# Reshaping a nanobody against ClpS

Our target is cyanobacterial ClpS, the adapter protein that delivers substrates to the ATP-dependent Clp protease. The site we are looking at is helical, mixing methionines, valines and alanines with polar and acidic side chains.

Here is the target: MATETVTRPETIRKIAPRYRVLLHNDDYNSMEYVVQTLMQVVNGLTQPQAVDIMMAAHASGCALVITCVQEHAEFYCEGLQSKGLTSTIEPES

And our starting nanobody: EVQLVESGGGLVKPGGSLRLSCAASGRTISNFLMAWFRQAPGKEREFVSAITPSGKPFYADSVKGRFTISRDNAKNSLYLQMNSLRAEDTAVYYCAAYEFTYENGKIILYEYWGQGTLVTVSS

Predicted structure:
């Protein structure tokens, strides 16, 4: 069936709920292992960003890794946990 | 190679101020995690403060509000402004640099240390 008019749907993009991926301090993993693991699991992180996150977790007990949609946050959190880091997620708001 | 030389230590009365400097040579330190440690006689070396490549500062609880870490990448230098000094701040202060490199798919950490500068806080 051919139509003369293409209907442009009024796409209302629903803002997907966002989640914070948190890294918690631990006393067992070396600084370089934490930095490497952050970059491997969250491959959009630069080395300076990973160093910042590692230091914030060490100094403050907890650090924000990334804010993203729930599916990605769960993936990152599970990835960090699978490599021996302590990670949780929480809603952004 | 990176060499670190601390300066600015000395004798100061309680409540006084000192500014420590750490001059780096050999290579730029702009991408390094930089830190100050101190060691009082008969005690283990303890963390004082650190500053990340992005410029985020971190402090041990014992110095928060009194000490300020900063870096000047143009001068390849690290600083520690110490205010409201107390007798328990008496120590040899060490500059440390942490270089994270990416080699063959792994992060490798190299550490560099200065020889220290003595701070004495005494009446």
């Amino acid at each position: 069936m051919a139509t003369e008019t293409v209907t442009r749907p009024e796409t209302i993009r629903k803002i997907a709920p966002r989640y914070r991926v948190l890294l918690h301090n631990d006393d067992y993993n070396s600084m370089e292992y934490v930095v490497q693991t952050l970059m491997q699991v969250v491959n959009g992180l630069t080395q300076p960003q990973a160093v910042d996150i590692m230091m914030a977790a060490h100094a403050s007990g907890c650090a924000l890794v990334i804010t993203c949609v729930q599916e990605h946050a769960e993936f990152y959190c599970e990835g960090l946990q699978s490599k021996g880091l302590t990670s949780t997620i929480e809603p952004e708001s | 190679e990176v060499q670190l030389v601390e300066s600015g230590g000395g004798l100061v009365k309680p409540g006084g101020s000192l500014r420590l400097s750490c001059a780096a040579s050999g290579r730029t330190i702009s991408n390094f995690l930089m830190a100050w440690f101190r060691q009082a006689p008969g005690k283990e070396r303890e963390f004082v403060s650190a500053i990340t490549p992005s410029g985020k500062p971190f402090y041990a609880d014992s110095v928060k509000g009194r000490f300020t870490i900063s870096r000047d990448n143009a001068k390849n230098s690290l600083y520690l402004q110490m205010n409201s000094l107390r007798a328990e701040d008496t120590a040899v202060y060490y500059c440390a640099a942490y270089e994270f490199t990416y080699e063959n798919g792994k992060i490798i950490l190299y550490e560099y240390w200065g020889q220290g500068t003595l701070v004495t806080v005494s009446s």

Every structure and binding change here is a computed prediction, not an observation. Numbering runs sequentially along each chain, and residues belong to the binder unless I assign them to ClpS. Each candidate is made from, and compared with, the best so far: the working design.

## Threonine 52 to asparagine, tyrosine 98 to valine, phenylalanine 100 to lysine

The predicted effect of these swaps is that binding gets much weaker. Originally, Thr52 hydrogen-bonds to ClpS Asp52, Tyr98 meets ClpS Met31, and Phe100 nestles among ClpS Met31, Val35 and Val51. The candidate cannot be placed reliably; a charge in that greasy patch is one suspect.

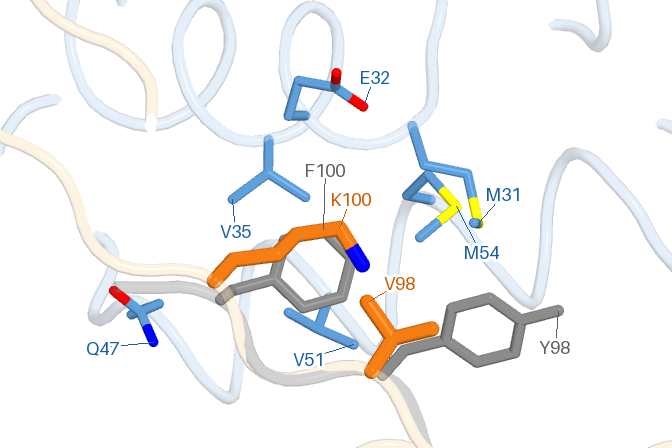
Lys100 and Val98 (orange) overlay the old side chains (gray) in the earlier pose, with ClpS Met31, Val35 and Val51 in blue. The close-ups each come from a single predicted structure, whose polar contacts are dashed; the description keeps to bonds found in a majority of the models.

## Proline 53 to lysine, phenylalanine 58 to methionine, phenylalanine 100 to histidine

After these swaps, the binder is expected to bind far more loosely. Pro53 only grazes the target, but Phe58 covers ClpS Met55, Ala56 and Ala59. No dependable pose emerges, perhaps because two hydrophobic rings change at once.

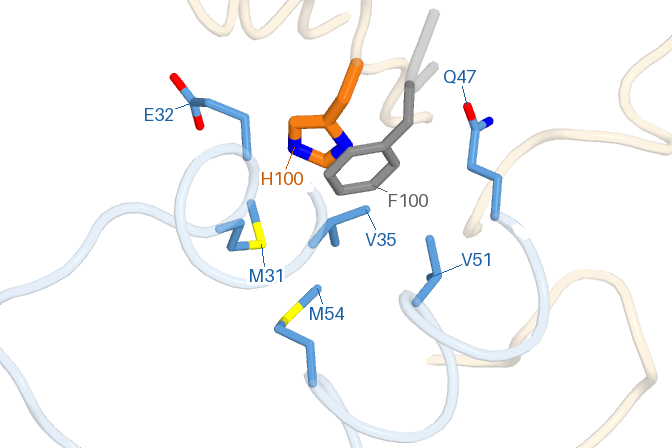
Phenylalanine 100 to histidine, on the earlier pose, near ClpS Met31 and Val51.

## Tyrosine 98 to threonine, lysine 106 to threonine

In this candidate, the binder's predicted hold is much weaker. Lys106 merely brushes ClpS Gln36, while Tyr98 rests against ClpS Met31. Threonine may be too short to reach that methionine, though the new arrangement is uncertain.

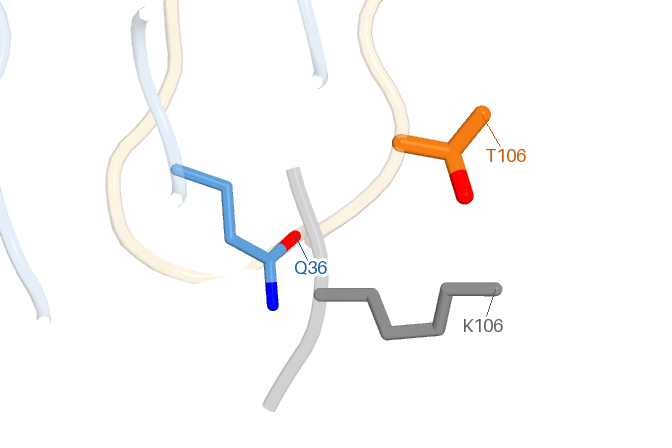
Lysine 106 to threonine, on the earlier pose, beside ClpS Gln36.

## Phenylalanine 100 to serine, isoleucine 107 to asparagine

The computed effect of this pair is that binding gets much weaker. Phe100 and Ile107, both in the CDR3 loop, share ClpS Glu32 and Val35. We get no trustworthy pose; smaller, polar side chains presumably leave that valine poorly covered.

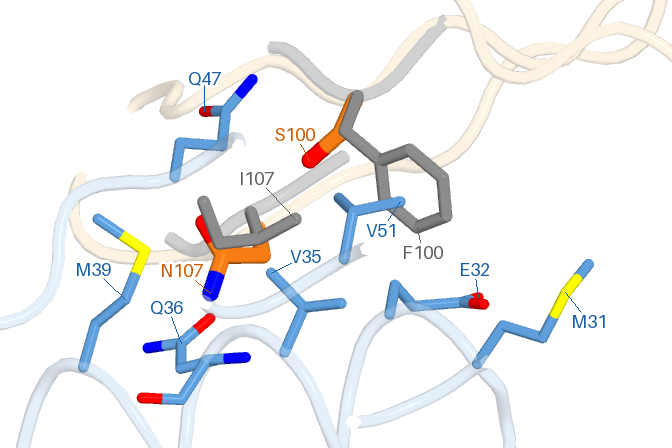
The swaps to Ser100 and Asn107, on the earlier pose, around ClpS Val35 and Gln36.

## Leucine 33 to aspartate, serine 54 to lysine, leucine 109 to asparagine

After these changes, the binder is predicted to bind much more loosely. Leu33 ordinarily touches ClpS Met55, Leu109 touches ClpS Met31, and Ser54 hydrogen-bonds to ClpS Asp52. The new contacts are unresolved, but polar groups are probably poor partners for those methionines.

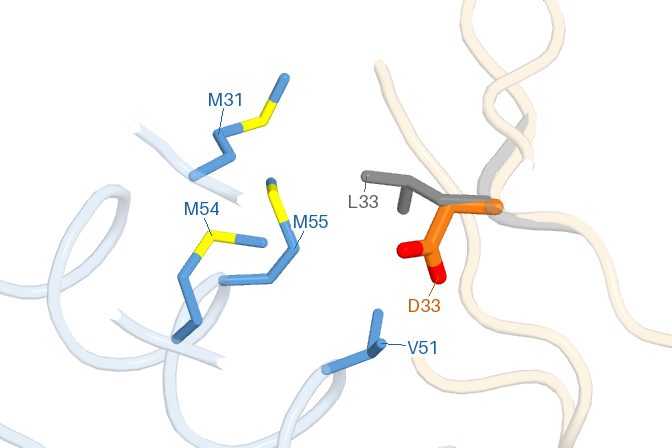
Leucine 33 to aspartate, on the earlier pose, near ClpS Met54 and Met55.

## Threonine 52, serine 54 and phenylalanine 100, each to tyrosine

In the triple-tyrosine candidate, the expected hold is far weaker. Two small residues beside ClpS Asp52 become bulky, and the ring at 100 gains a hydroxyl. Crowding is plausible, though we have no reliable structure to check.

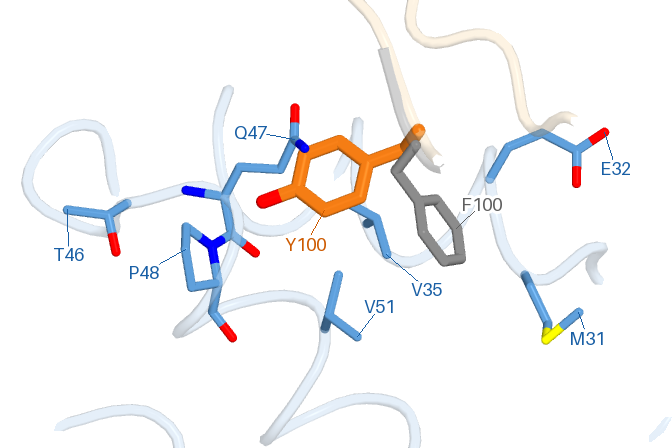
Phenylalanine 100 to tyrosine, on the earlier pose, near ClpS Val35, Gln47 and Val51.

## Proline 53 to asparagine, phenylalanine 100 to valine, lysine 106 to glutamine

The modelled effect of this trio is that binding weakens sharply. Pro53 and Lys106 sit at the fringe, whereas Phe100 is central. The pose is uncertain, but valine, although hydrophobic, may fill too little of the ring's space.

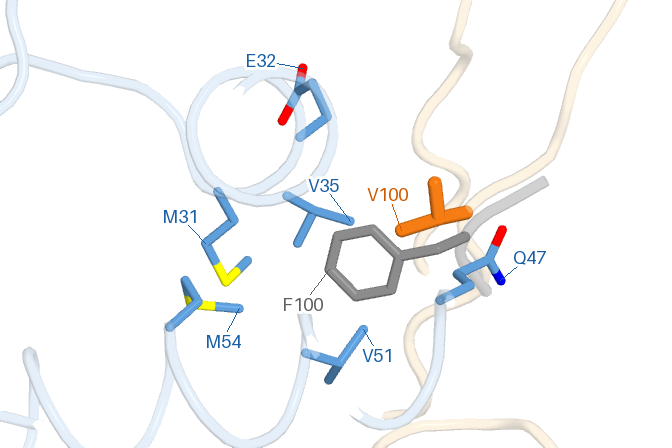
Phenylalanine 100 to valine, on the earlier pose, near ClpS Met31 and Val35.

## Serine 54 to lysine, phenylalanine 58 to glutamine

After these two swaps, the binder is expected to bind far more loosely. Lys54 loses serine's hydrogen bond to ClpS Asp52 and, despite its opposite charge, finds no lasting contact. Gln58 still reaches ClpS Met55, Ala56 and Ala59, but an amide may suit that nonpolar surface poorly.

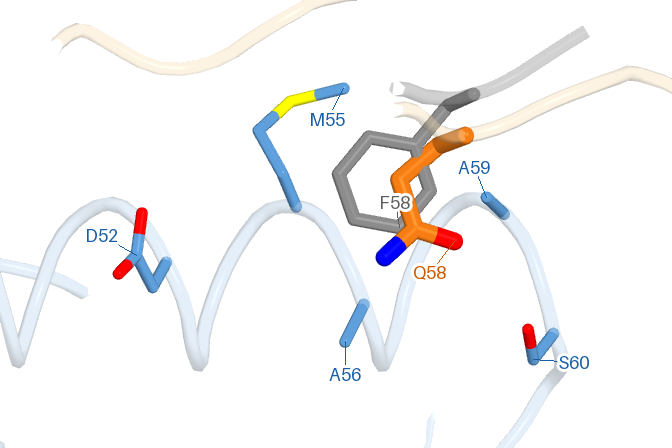
Phenylalanine 58 to glutamine, with ClpS Met55, Ala56 and Ala59.

## Isoleucine 107 to valine, leucine 109 to isoleucine

In this candidate, the modelled hold is weaker. Val107 keeps the backbone hydrogen bond to ClpS Gln36 but loses ClpS Glu32, while Ile109 retains leucine's partners. Phe100 also trades ClpS Met31 and Glu32 for Met54, suggesting that modest shape changes alter how the loop sits.

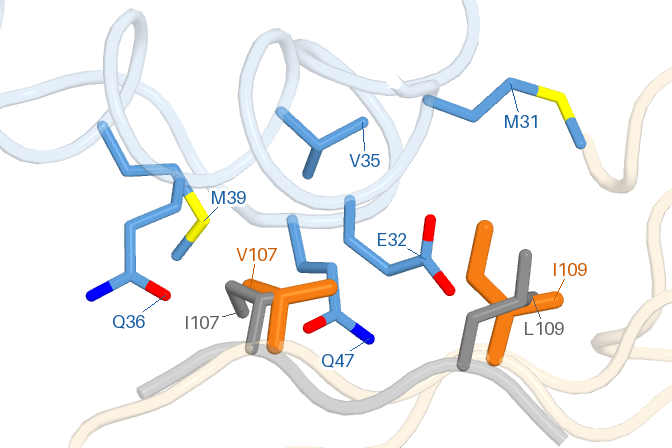
The swaps to Val107 and Ile109, with ClpS Met31, Glu32, Val35 and Gln36.

## Phenylalanine 58 to alanine, tyrosine 98 to isoleucine

The predicted effect of these swaps is that binding gets weaker. Ala58 hardly reaches the surface the ring covered. Ile98 still meets ClpS Met31, but Phe100 loses ClpS Glu32. Thinner packing probably accounts for the decline.

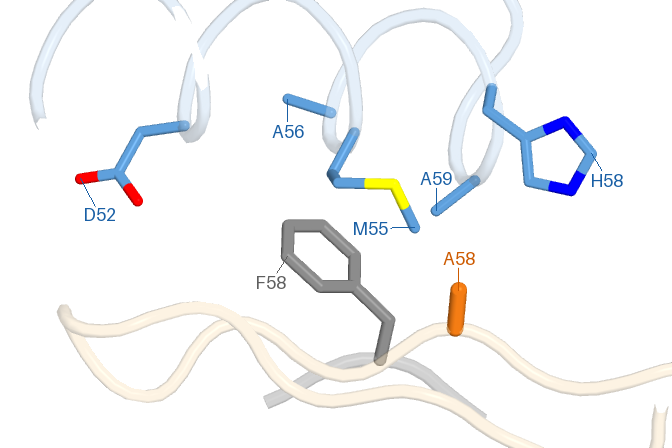
Phenylalanine 58 to alanine, with ClpS Met55 and Ala59.

## Alanine 50 to leucine, phenylalanine 100 to tryptophan

After this pair, the binder is expected to bind much more loosely. Ala50 lies just at the edge of ClpS Met55, and Phe100 is already well surrounded. No convincing pose emerges; either larger side chain might overfill its space.

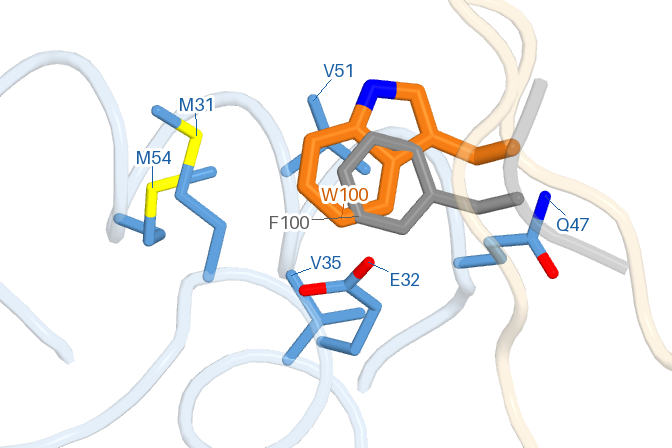
Phenylalanine 100 to tryptophan, with ClpS Met31, Val35 and Val51.

## Serine 54 to valine, lysine 106 to leucine

In this candidate, the predicted hold is weaker. Valine has no hydroxyl, so the hydrogen bond from position 54 to ClpS Asp52 disappears. Leu106, like lysine, only skims ClpS Gln36, apparently offering little in return.

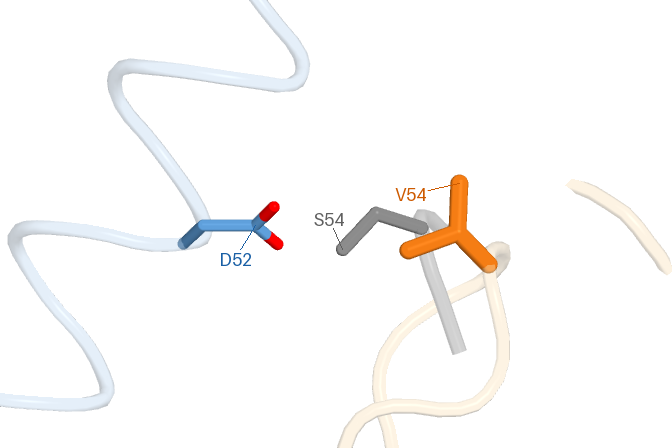
Serine 54 to valine, beside ClpS Asp52.

## Serine 30 to isoleucine, lysine 106 to isoleucine

The computed effect of the two isoleucines is that binding gets stronger. Ile106 settles against ClpS Gln36, which lysine only brushed; its branching near the backbone may give a fit that leucine misses. Position 30 makes no lasting contact either way, but we cannot separate the swaps. Both enter the working design.

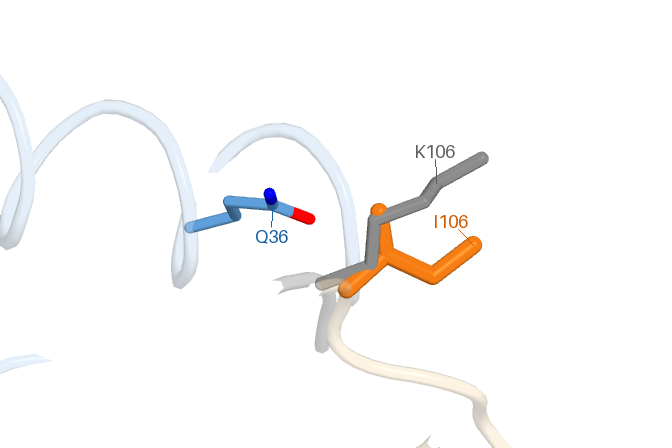
Lysine 106 to isoleucine, beside ClpS Gln36.

## Glutamate 99 to leucine, threonine 101 to valine, tyrosine 102 to leucine

After these swaps, the binder is predicted to bind tighter. None of the old residues engages the target consistently, and of the new ones only Leu102 grazes it, at ClpS Met39 and Gln47. Direct contacts explain little, but Phe100 gains ClpS Met54, so its new neighbours may seat it better. We carry all three forward.

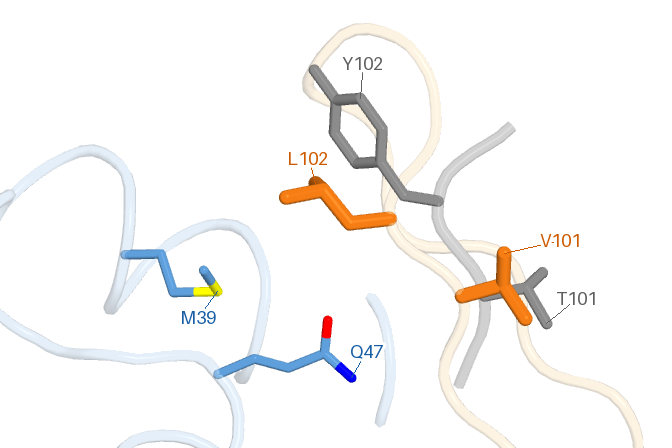
The swaps to Leu102 and Val101, with ClpS Met39 and Gln47.

## Threonine 52 to serine, tyrosine 98 to methionine

In this candidate, the computed hold is about unchanged. Met98 preserves the contact with ClpS Met31. Positions 52 and 54 both lose their hydrogen bonds to ClpS Asp52, and Phe58 shifts from ClpS Ala59 to that aspartate. New contacts may compensate: Phe47 meets ClpS Ala59, and Lys64 hydrogen-bonds to ClpS Ser60. The working design stays as it is.

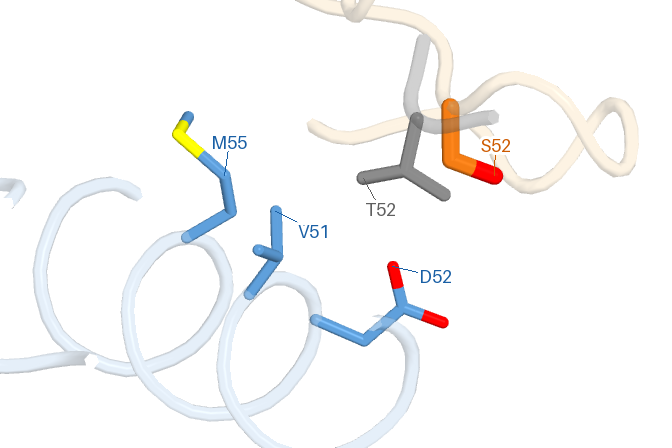
Threonine 52 to serine, with ClpS Val51, Asp52 and Met55.

## Serine 54 to lysine, isoleucine 107 to glutamine

The predicted effect of this pair is that binding gets far weaker. It removes a hydroxyl that bonds to ClpS Asp52 and a hydrophobic partner for ClpS Val35. Either loss could matter, and the candidate's placement is too uncertain to say more.

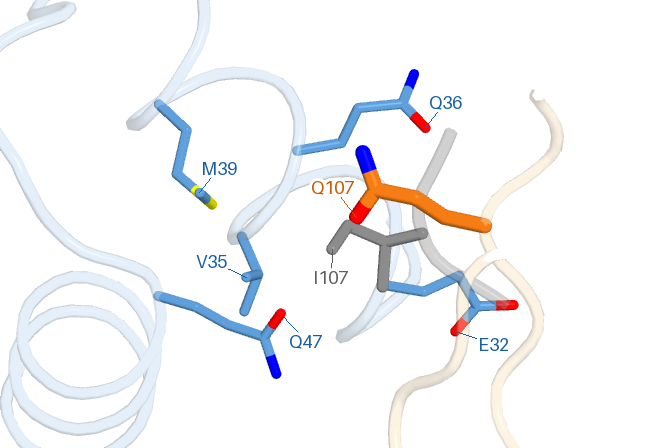
Isoleucine 107 to glutamine, on the earlier pose, near ClpS Val35 and Gln36.

## Leucine 33 to isoleucine, threonine 52 to aspartate, phenylalanine 100 to asparagine

After these changes, the binder is expected to bind far more loosely. Lacking a dependable pose, we reason from the old contacts: Ile33 changes the shape facing ClpS Met55, the new aspartate may repel ClpS Asp52, and asparagine probably cannot replace the central ring.

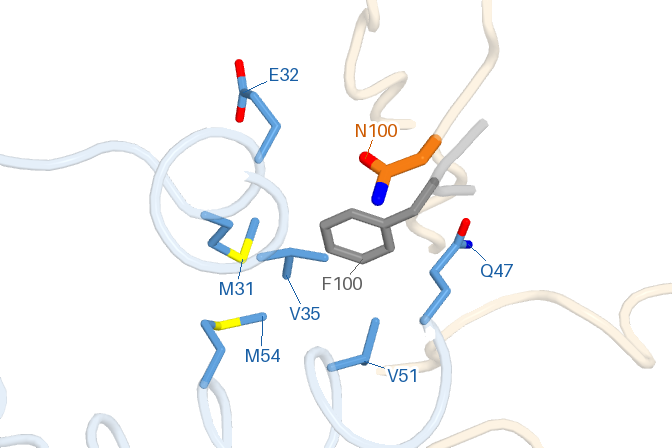
Phenylalanine 100 to asparagine, on the earlier pose, near ClpS Val35, Val51 and Met54.

## The swaps we keep

Our best design combines serine 30 to isoleucine, glutamate 99 to leucine, threonine 101 to valine, tyrosine 102 to leucine and lysine 106 to isoleucine. It is predicted to bind far better than the starting nanobody, with a confidently modelled interface.

Here is its sequence: EVQLVESGGGLVKPGGSLRLSCAASGRTIINFLMAWFRQAPGKEREFVSAITPSGKPFYADSVKGRFTISRDNAKNSLYLQMNSLRAEDTAVYYCAAYLFVLENGIIILYEYWGQGTLVTVSS

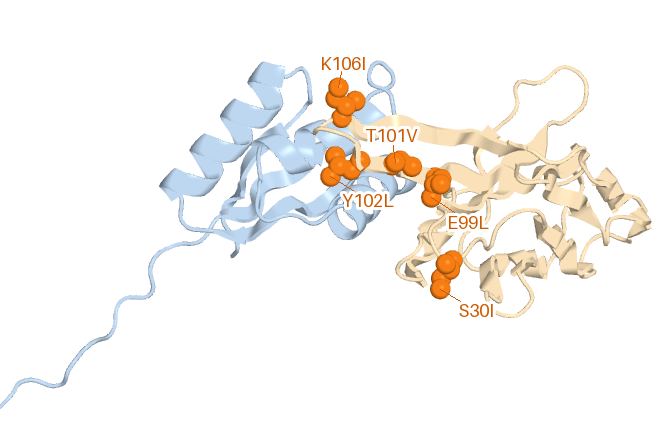
The final complex, with ClpS pale blue, the nanobody pale orange and the changed side chains as orange spheres.

So what does ClpS want? The predictions favor phenylalanine at 100, among ClpS Met31, Val35, Val51 and Met54, and isoleucine at 107, against ClpS Glu32, Val35 and Gln36. Their backbones hydrogen-bond to ClpS Gln47 and Gln36, respectively. Beside them, Leu109 meets ClpS Glu32, and tyrosine at 98, or possibly methionine, covers ClpS Met31.

Around ClpS Met55, the predictions favor hydrophobic Leu33, Phe47 and Phe58. Next to ClpS Asp52, they favor the small hydroxyl-bearing Thr52 and Ser54, although other contacts may substitute for their hydrogen bonds.

They argue against putting charged or polar groups on the hydrophobic patches, or shrinking the side chains there. Every candidate that replaces Phe100 fares far worse, though each carries other swaps too. The predicted gains come from leaving that core in place and adding aliphatic side chains outside it, mostly in CDR3.